# Recognition of a RelE/ParE family toxin by a nanobody

Target, a type II toxin-antitoxin system RelE/ParE family toxin: MSRCTVNFTRAALKELNKPDKPLRRRILAAITLLEENPRPDGVKKLAGDENAWRIRIEDYRVLYEIHDGKLLVVIFRAAHRREVYRGR

Starting nanobody: QVQLVETGGGLVQPGGSLRLSCTASGFSFIIYRMNWVRQAPGKGLEWLSGIIIIFDDISYADSVKGRFTISRDNAKNTLYLQMNSLQPDDTAVYFCARSLYADDDDPNPGIPYWGQGTQVTVSS

Predicted complex (target, then binder):
């Protein structure tokens, strides 16, 4: 049924626990959609990286890799937009 | 092909204990809310407990709080329900169910994602 497995780095798990409960639930809801479609409408491939994709949930950004051959999505960041970009 | 398979039901005397298991496959276990629900003879569905796996965010219905404990083993994709101090009115078919996390106020998971159930009978 599911086309992709969604996994998380330890860093992403820690970051996902920081927002308040309503927000982290909305972030998780958006992540569950990646199981069926790892490239949803509104996704952006990040410049300069060969396998880094981003979805937005309010002021938060979820960054992930897509491994099509393994049917695998690996979430490696889930942070406020001020924290997710380089240097800040 | 989401599959949920409950095991561990049986006949137990009042005051006894049982541990139910639910083995999940066909989806990324960690990202969902998993639930235990029961249906007593002649009654509707009663939500008992849920866990948002990734956050270890656990809730219980008042009717079972203190007697039942939900837990899981992520490596085995398995959900558990430890049931203590069982009484005859706990007699039911027990189901595990997967719900979409986004709707955390909906104890009715829309039941397209639940198992066949396991019978628990509490009788002397």
């Amino acid at each position: 049924m599911s086309r992709c497995t969604v996994n998380f780095t330890r860093a992403a798990l820690k970051e996902l626990n920081k927002p308040d409960k309503p927000l982290r639930r909305r972030i998780l809801a958006a992540i569950t959609l990646l199981e069926e479609n790892p490239r949803p409408d509104g996704v952006k491939k990040l410049a300069g990286d060969e396998n880094a994709w981003r979805i937005r949930i309010e002021d938060y950004r979820v960054l992930y890799e897509i491994h099509d051959g393994k049917l695998l999505v690996v979430i490696f960041r889930a942070a406020h937009r001020r924290e997710v970009y380089r240097g800040r | 092909q989401v599959q949920l398979v409950e095991t561990g039901g049986g006949l137990v005397q009042p005051g006894g204990s049982l541990r139910l298991s639910c083995t999940a496959s066909g989806f990324s276990f960690i990202i969902y809310r998993m639930n235990w629900v029961r249906q007593a003879p002649g009654k509707g569905l009663e939500w008992l407990s849920g866990i948002i796996i990734i956050f270890d965010d656990i809730s219980y219905a008042d009717s079972v709080k203190g007697r039942f404990t939900i837990s899981r083993d992520n490596a085995k994709n398995t959900l558990y329900l430890q049931m203590n101090s069982l009484q005859p009115d706990d007699t039911a078919v027990y189901f595990c169910a997967r719900s979409l996390y986004a709707d955390d106020d909906d104890p009715n998971p829309g039941i397209p994602y639940w198992g066949q159930g396991t019978q628990v009978t509490v009788s002397s």

The site lay along a target helix and the neighboring strand. Its nonpolar center, including target V6, F8, L13, L16 and L28, met binder I30 and I31 from the CDR1 loop, I54 and F55 from CDR2, and Y101 from CDR3. On one flank, target E35 accepted hydrogen bonds from binder S28 and Y32. On the other, target K21, R24 and R25 formed salt bridges with binder D57, and R25 also met binder I52 and D104. Numbering is sequential along each chain and follows no antibody scheme.

All structures and outcomes described here were computed rather than measured, and real binding may differ.

## CDR1 between the strand and the helix

With I31F, the binder likely ranked far below the starting design. Binder I31 had nestled among target V6, F8, L28 and T32, whereas the phenylalanine design could not be placed reliably on the target. Both side chains are hydrophobic, so the difficulty was probably the size and flat shape of the ring.

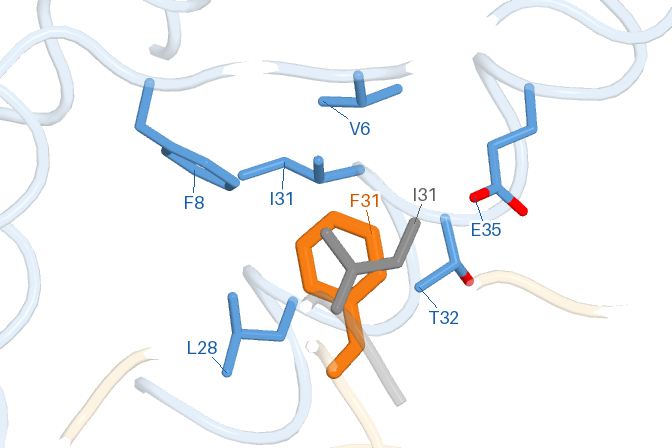
Binder I31F near target V6, F8, L28, T32 and E35, with the old side chain in gray, the new one in orange and target residues in blue. Each close-up shows one of several predicted models, with close polar atoms joined by dashes; a bond that most other predictions lack is treated as absent in the text.

Per the model, binding after S28T moved upward from the starting design. Threonine preserved the hydrogen bonds that serine had made to target E35 and the backbone of target V6, and it also packed against V6. Its extra methyl group probably added nonpolar contact at no cost to the polar network. This became the best design so far.

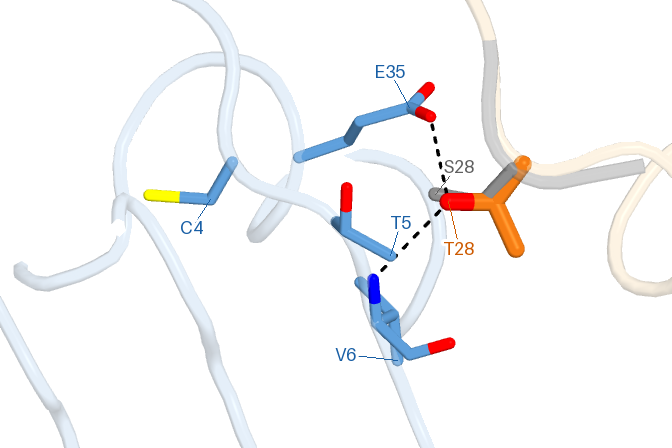
Binder S28T beside target C4, T5, V6 and E35.

Once T28R was introduced, the nanobody was predicted to become a far weaker binder than the best design so far. No dependable bound arrangement emerged. Arginine might seem a natural partner for target E35, but its long side chain probably could not reproduce the short hydroxyl bridge between that glutamate and the target backbone.

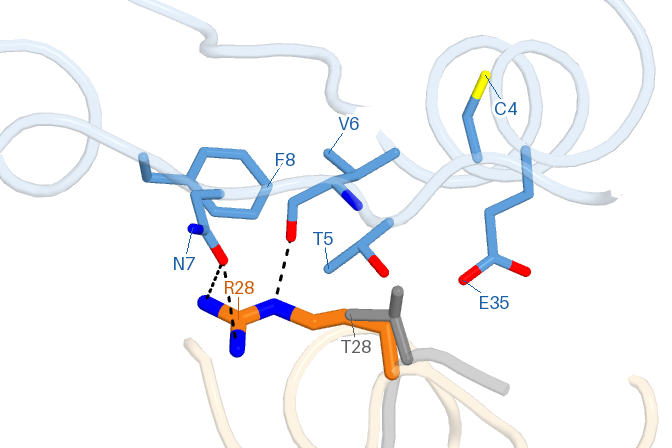
Binder T28R beside target C4, T5, V6, N7, F8 and E35.

With I31F, now made alongside T28, the binder likely ranked far below the best design so far. The packing of isoleucine against target V6, F8, L28 and T32 again gave way to an uncertain complex. The nearby threonine apparently did nothing to accommodate the ring.

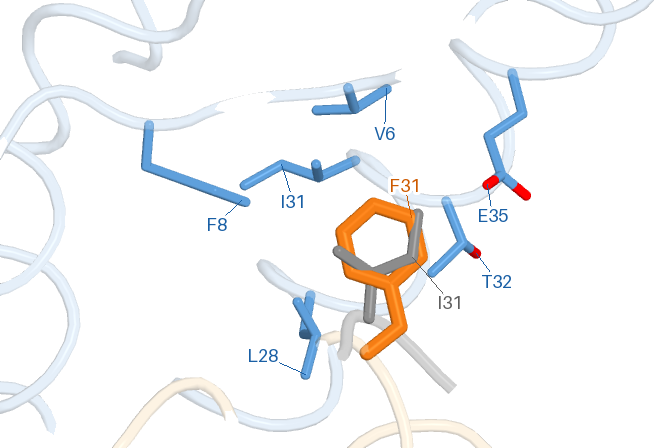
Binder I31F among target V6, F8, L28, T32 and E35.

## CDR3 along the helix

Per the model, binding after A102P and D104V together moved upward from the best design so far. Binder A102 had only grazed target R25, while proline lay against target L28, A29 and T32. Position 104 made no consistent contact just before or after the change, its initial salt bridge being already absent. Binder I31 also gained contact with target E35. Proline may have supplied both packing surface and a stiffer loop, but neither substitution was tested alone. Both were carried forward.

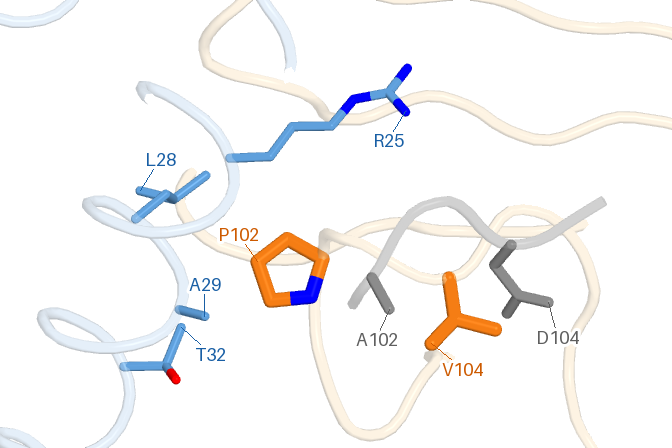
Binder A102P and D104V near target R25, L28, A29 and T32, with the old binder superimposed on the new pose.

## CDR1 and CDR2 around the nonpolar center

Once R33D was introduced, the nanobody was expected to bind far more weakly than the best design so far. Binder R33 had no persistent target contact, yet the aspartate design had no trustworthy placement. Direct contacts did not explain the loss, although the charge reversal may have disturbed the binder's own loops.

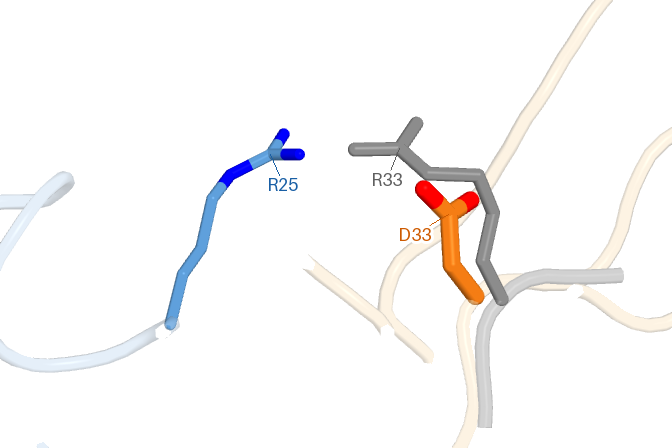
Binder R33D with target R25.

With I31Q, the binder likely ranked far below the best design so far. Isoleucine had contacted target V6, F8, L28, T32 and E35, and glutamine left the complex poorly defined. An amide is costly to bury without hydrogen-bond partners, which this largely nonpolar pocket probably could not supply.

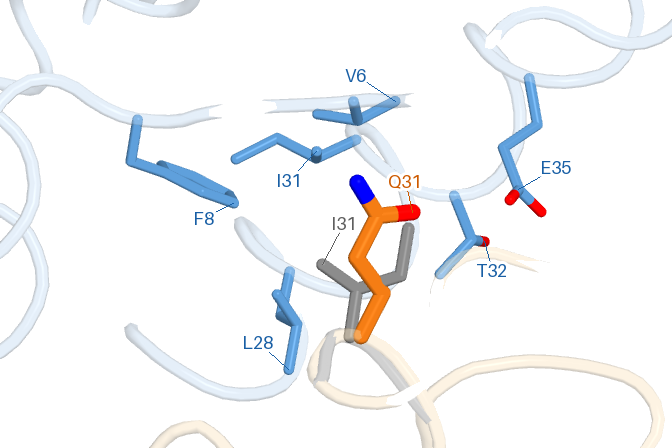
Binder I31Q, overlaid on the earlier design's pose, among target V6, F8, L28, T32 and E35.

Per the model, binding after I31W and F55E fell far below that of the best design so far. No convincing complex formed. Tryptophan brought a still larger ring to position 31, while glutamate replaced a phenyl group that had rested on target L16, N17, R24 and L28. The I31F designs suggested that crowding alone could suffice, so the effect of F55E remained unknown.

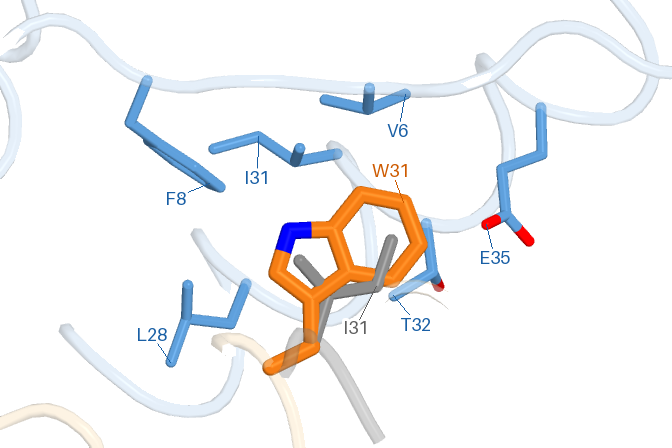
Binder I31W among target V6, F8, L28, T32 and E35.

Once I31K was introduced, the nanobody became a far weaker predicted binder than the best design so far. Its position on the target was uncertain, despite the opposite charge of nearby target E35. Taken together, the substitutions at binder position 31 suggested a pocket that selected for both compact shape and nonpolar character.

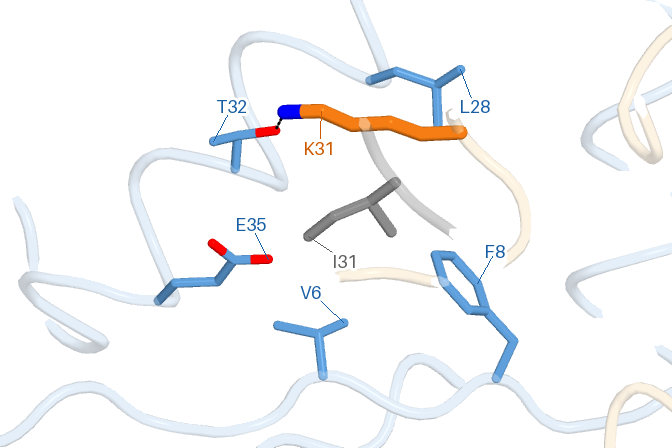
Binder I31K among target V6, F8, L28, T32 and E35.

With G26A and Y32F, the binder likely ranked far below the best design so far. Binder G26 had merely brushed target R3, whereas Y32 had hydrogen-bonded to target R3 and E35 and packed against T32 and E35. The new design had no reliable binding geometry. Loss of the tyrosine hydroxyl was a plausible cause, but alanine could also have strained a backbone turn suited to glycine, and the two effects were not separated.

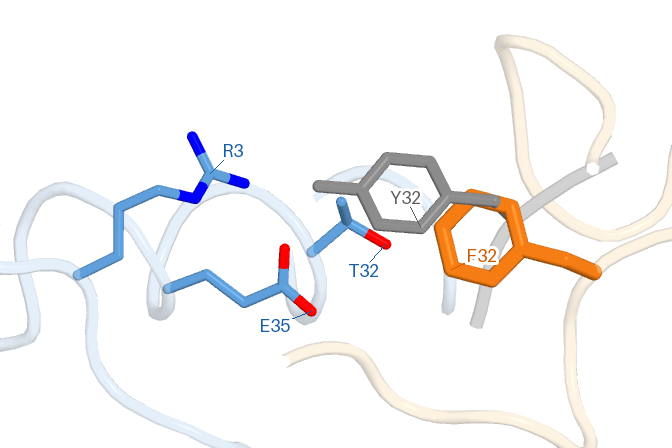
Binder Y32F beside target R3, T32 and E35.

## CDR2 at the basic flank

Per the model, binding after I52W moved sharply downward from the best design so far. Binder I52 had leaned on target R25, and the tryptophan design found no well-defined fit. Although tryptophan often stacks on arginine, there was probably too little room for it here.

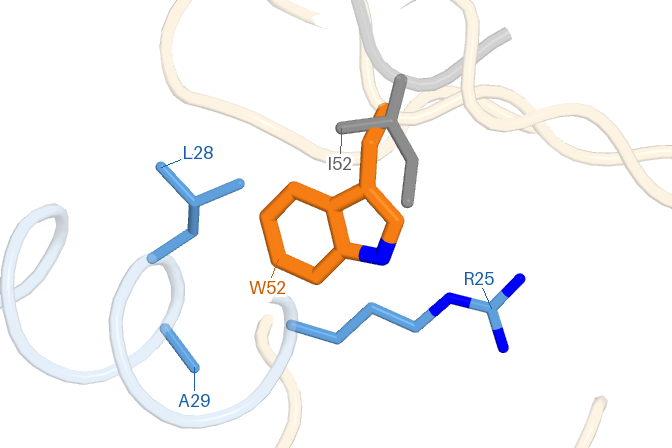
Binder I52W near target R25, L28 and A29.

Once D57E was introduced, the nanobody was predicted to become a tighter binder than the best design so far. In that design, aspartate had formed salt bridges with target K21 and R25. Glutamate paired with R24 and R25 while packing against K21. The charge was unchanged, so the additional methylene probably helped by giving better reach into the basic cluster. E57 was retained.

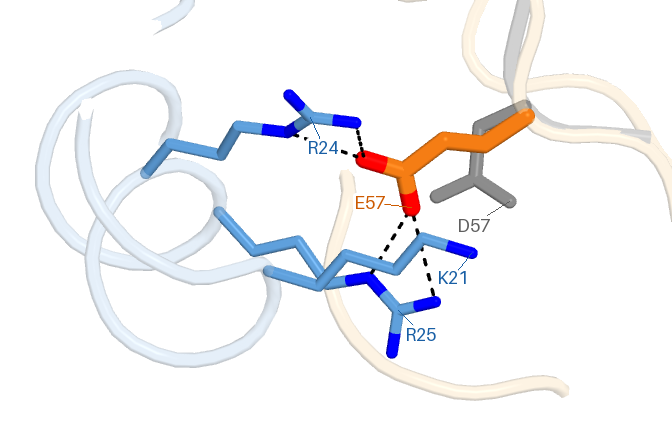
Binder D57E facing target K21, R24 and R25.

## CDR3 and its acidic stretch

With D105P, the binder likely ranked above the best design so far. Neither residue at this position touched the target consistently, so its contacts offered no explanation. Proline restricts the backbone and may have favored a loop shape suited to binding. It was carried forward.

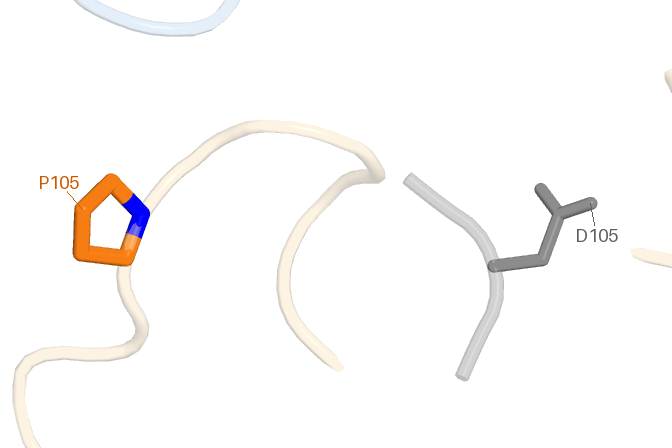
Binder D105P, with the old binder superimposed on the new pose and no target residue close enough to draw.

Per the model, binding after Y101R and D106F moved neither appreciably up nor down from the best design so far. Binder Y101 had covered target R25, L28 and A29, while arginine only skimmed A29. Position 106 had no lasting contact in either form. The tyrosine packing may have been dispensable, or the two substitutions may have offset each other. Neither was kept.

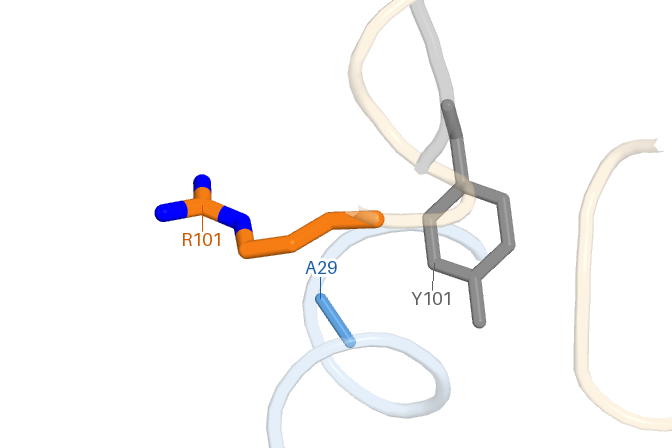
Binder Y101R near target A29, with the old binder superimposed on the new pose.

## CDR2 and the adjoining end of CDR1

Once F55Y was introduced, the nanobody was expected to be a weaker binder than the best design so far. Tyrosine maintained packing with target L16, R24 and L28 and added a hydrogen bond to the R24 backbone, but lost the contact with target N17. The new bond may not have repaid the cost of stripping water from the hydroxyl and adjusting the ring.

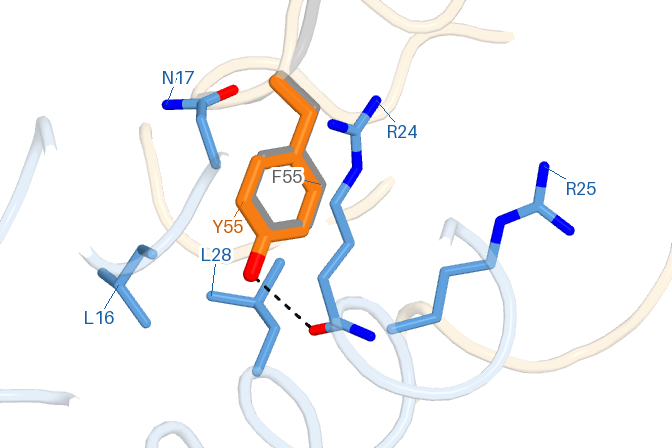
Binder F55Y among target L16, N17, R24, R25 and L28.

With R33I, the binder likely ranked far below the best design so far. Neither side chain held a regular contact with the target, again leaving no direct explanation. Since both an acidic and a hydrophobic replacement fared badly, binder R33 may have supported the conformation of the binding loops.

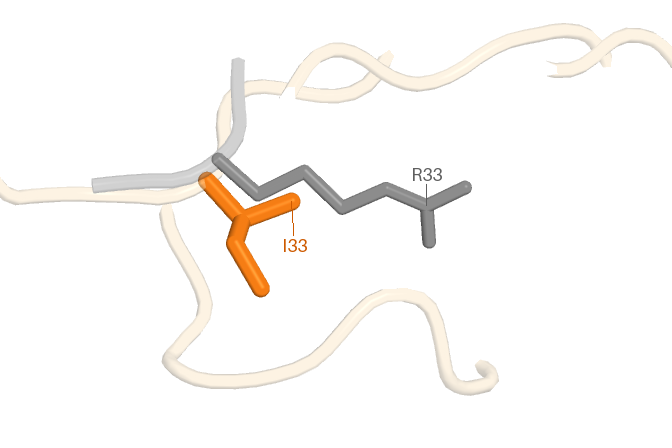
Binder R33I, with no target residue near enough to be shown.

Per the model, binding after I52L moved downward from the best design so far. The side chain exchanged its contact with target R25 for one with target L28. Leucine and isoleucine are isomers, so the result suggested that the position of the branch mattered, as well as the bulk implicated by I52W.

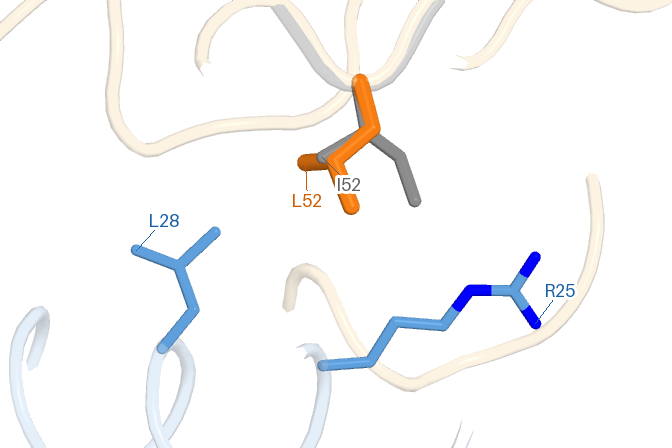
Binder I52L beside target R25 and L28.

Once E57D was introduced, the nanobody became a far weaker predicted binder than the best design so far. Aspartate returned to pairing with target K21 and R25 and gave up the salt bridge to R24. A new contact between binder D103 and target R26 did not compensate. This reversal, made with P105 present, supported the inference that the longer acid suited the cluster better.

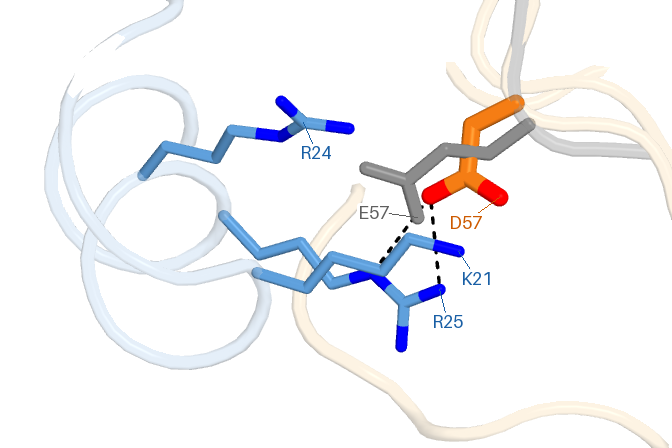
Binder E57D facing target K21, R24 and R25.

## The interface as a whole

The best design overall combined S28T, D57E, A102P, D104V and D105P. It was predicted to bind far better than the starting nanobody, with a confidently modelled interface.

Final sequence: QVQLVETGGGLVQPGGSLRLSCTASGFTFIIYRMNWVRQAPGKGLEWLSGIIIIFDEISYADSVKGRFTISRDNAKNTLYLQMNSLQPDDTAVYFCARSLYPDVPDPNPGIPYWGQGTQVTVSS

In this complex, CDR3 met the helix through binder Y101, through V104 against target R25, and through P107 against target L33. The packing first seen for P102 was no longer evident, which made the individual CDR3 contacts less certain guides. Binder R98 lay near target R3, a potentially repulsive pairing that was not explored.

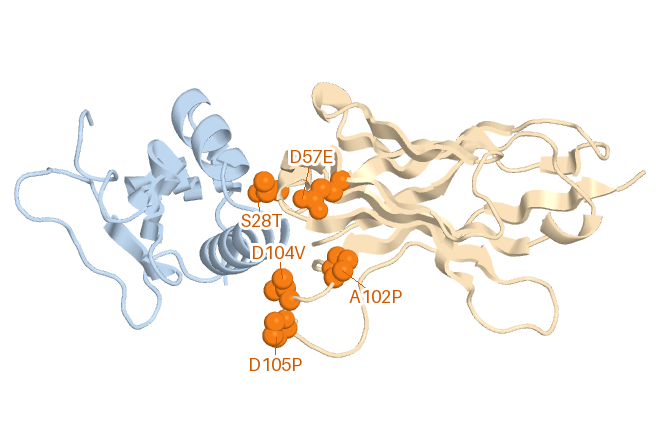
The final complex, with the target in pale blue, the binder in pale orange and the side chains that differ from the start as orange spheres.

The predictions favored a binder that covered the target's nonpolar center with closely fitted side chains: isoleucine at binder position 31 and phenylalanine at 55, accompanied by I30 and I54, which were never varied. Toward target V6 and E35, they favored a small hydroxyl-bearing residue at binder position 28, preferably threonine, and probably the hydrogen-bonding tyrosine at 32. At the basic flank they preferred isoleucine at 52 and glutamate at 57, long enough to engage both target R24 and R25. In CDR3 they favored proline at 105 and the P102 and V104 pair.

The changes they disfavored were aromatic, polar or charged residues at binder position 31, arginine at 28, added bulk or shifted branching at 52, a ring hydroxyl at 55 and the shorter acid at 57. They also argued against replacing binder R33, even though it made no sustained contact with the target.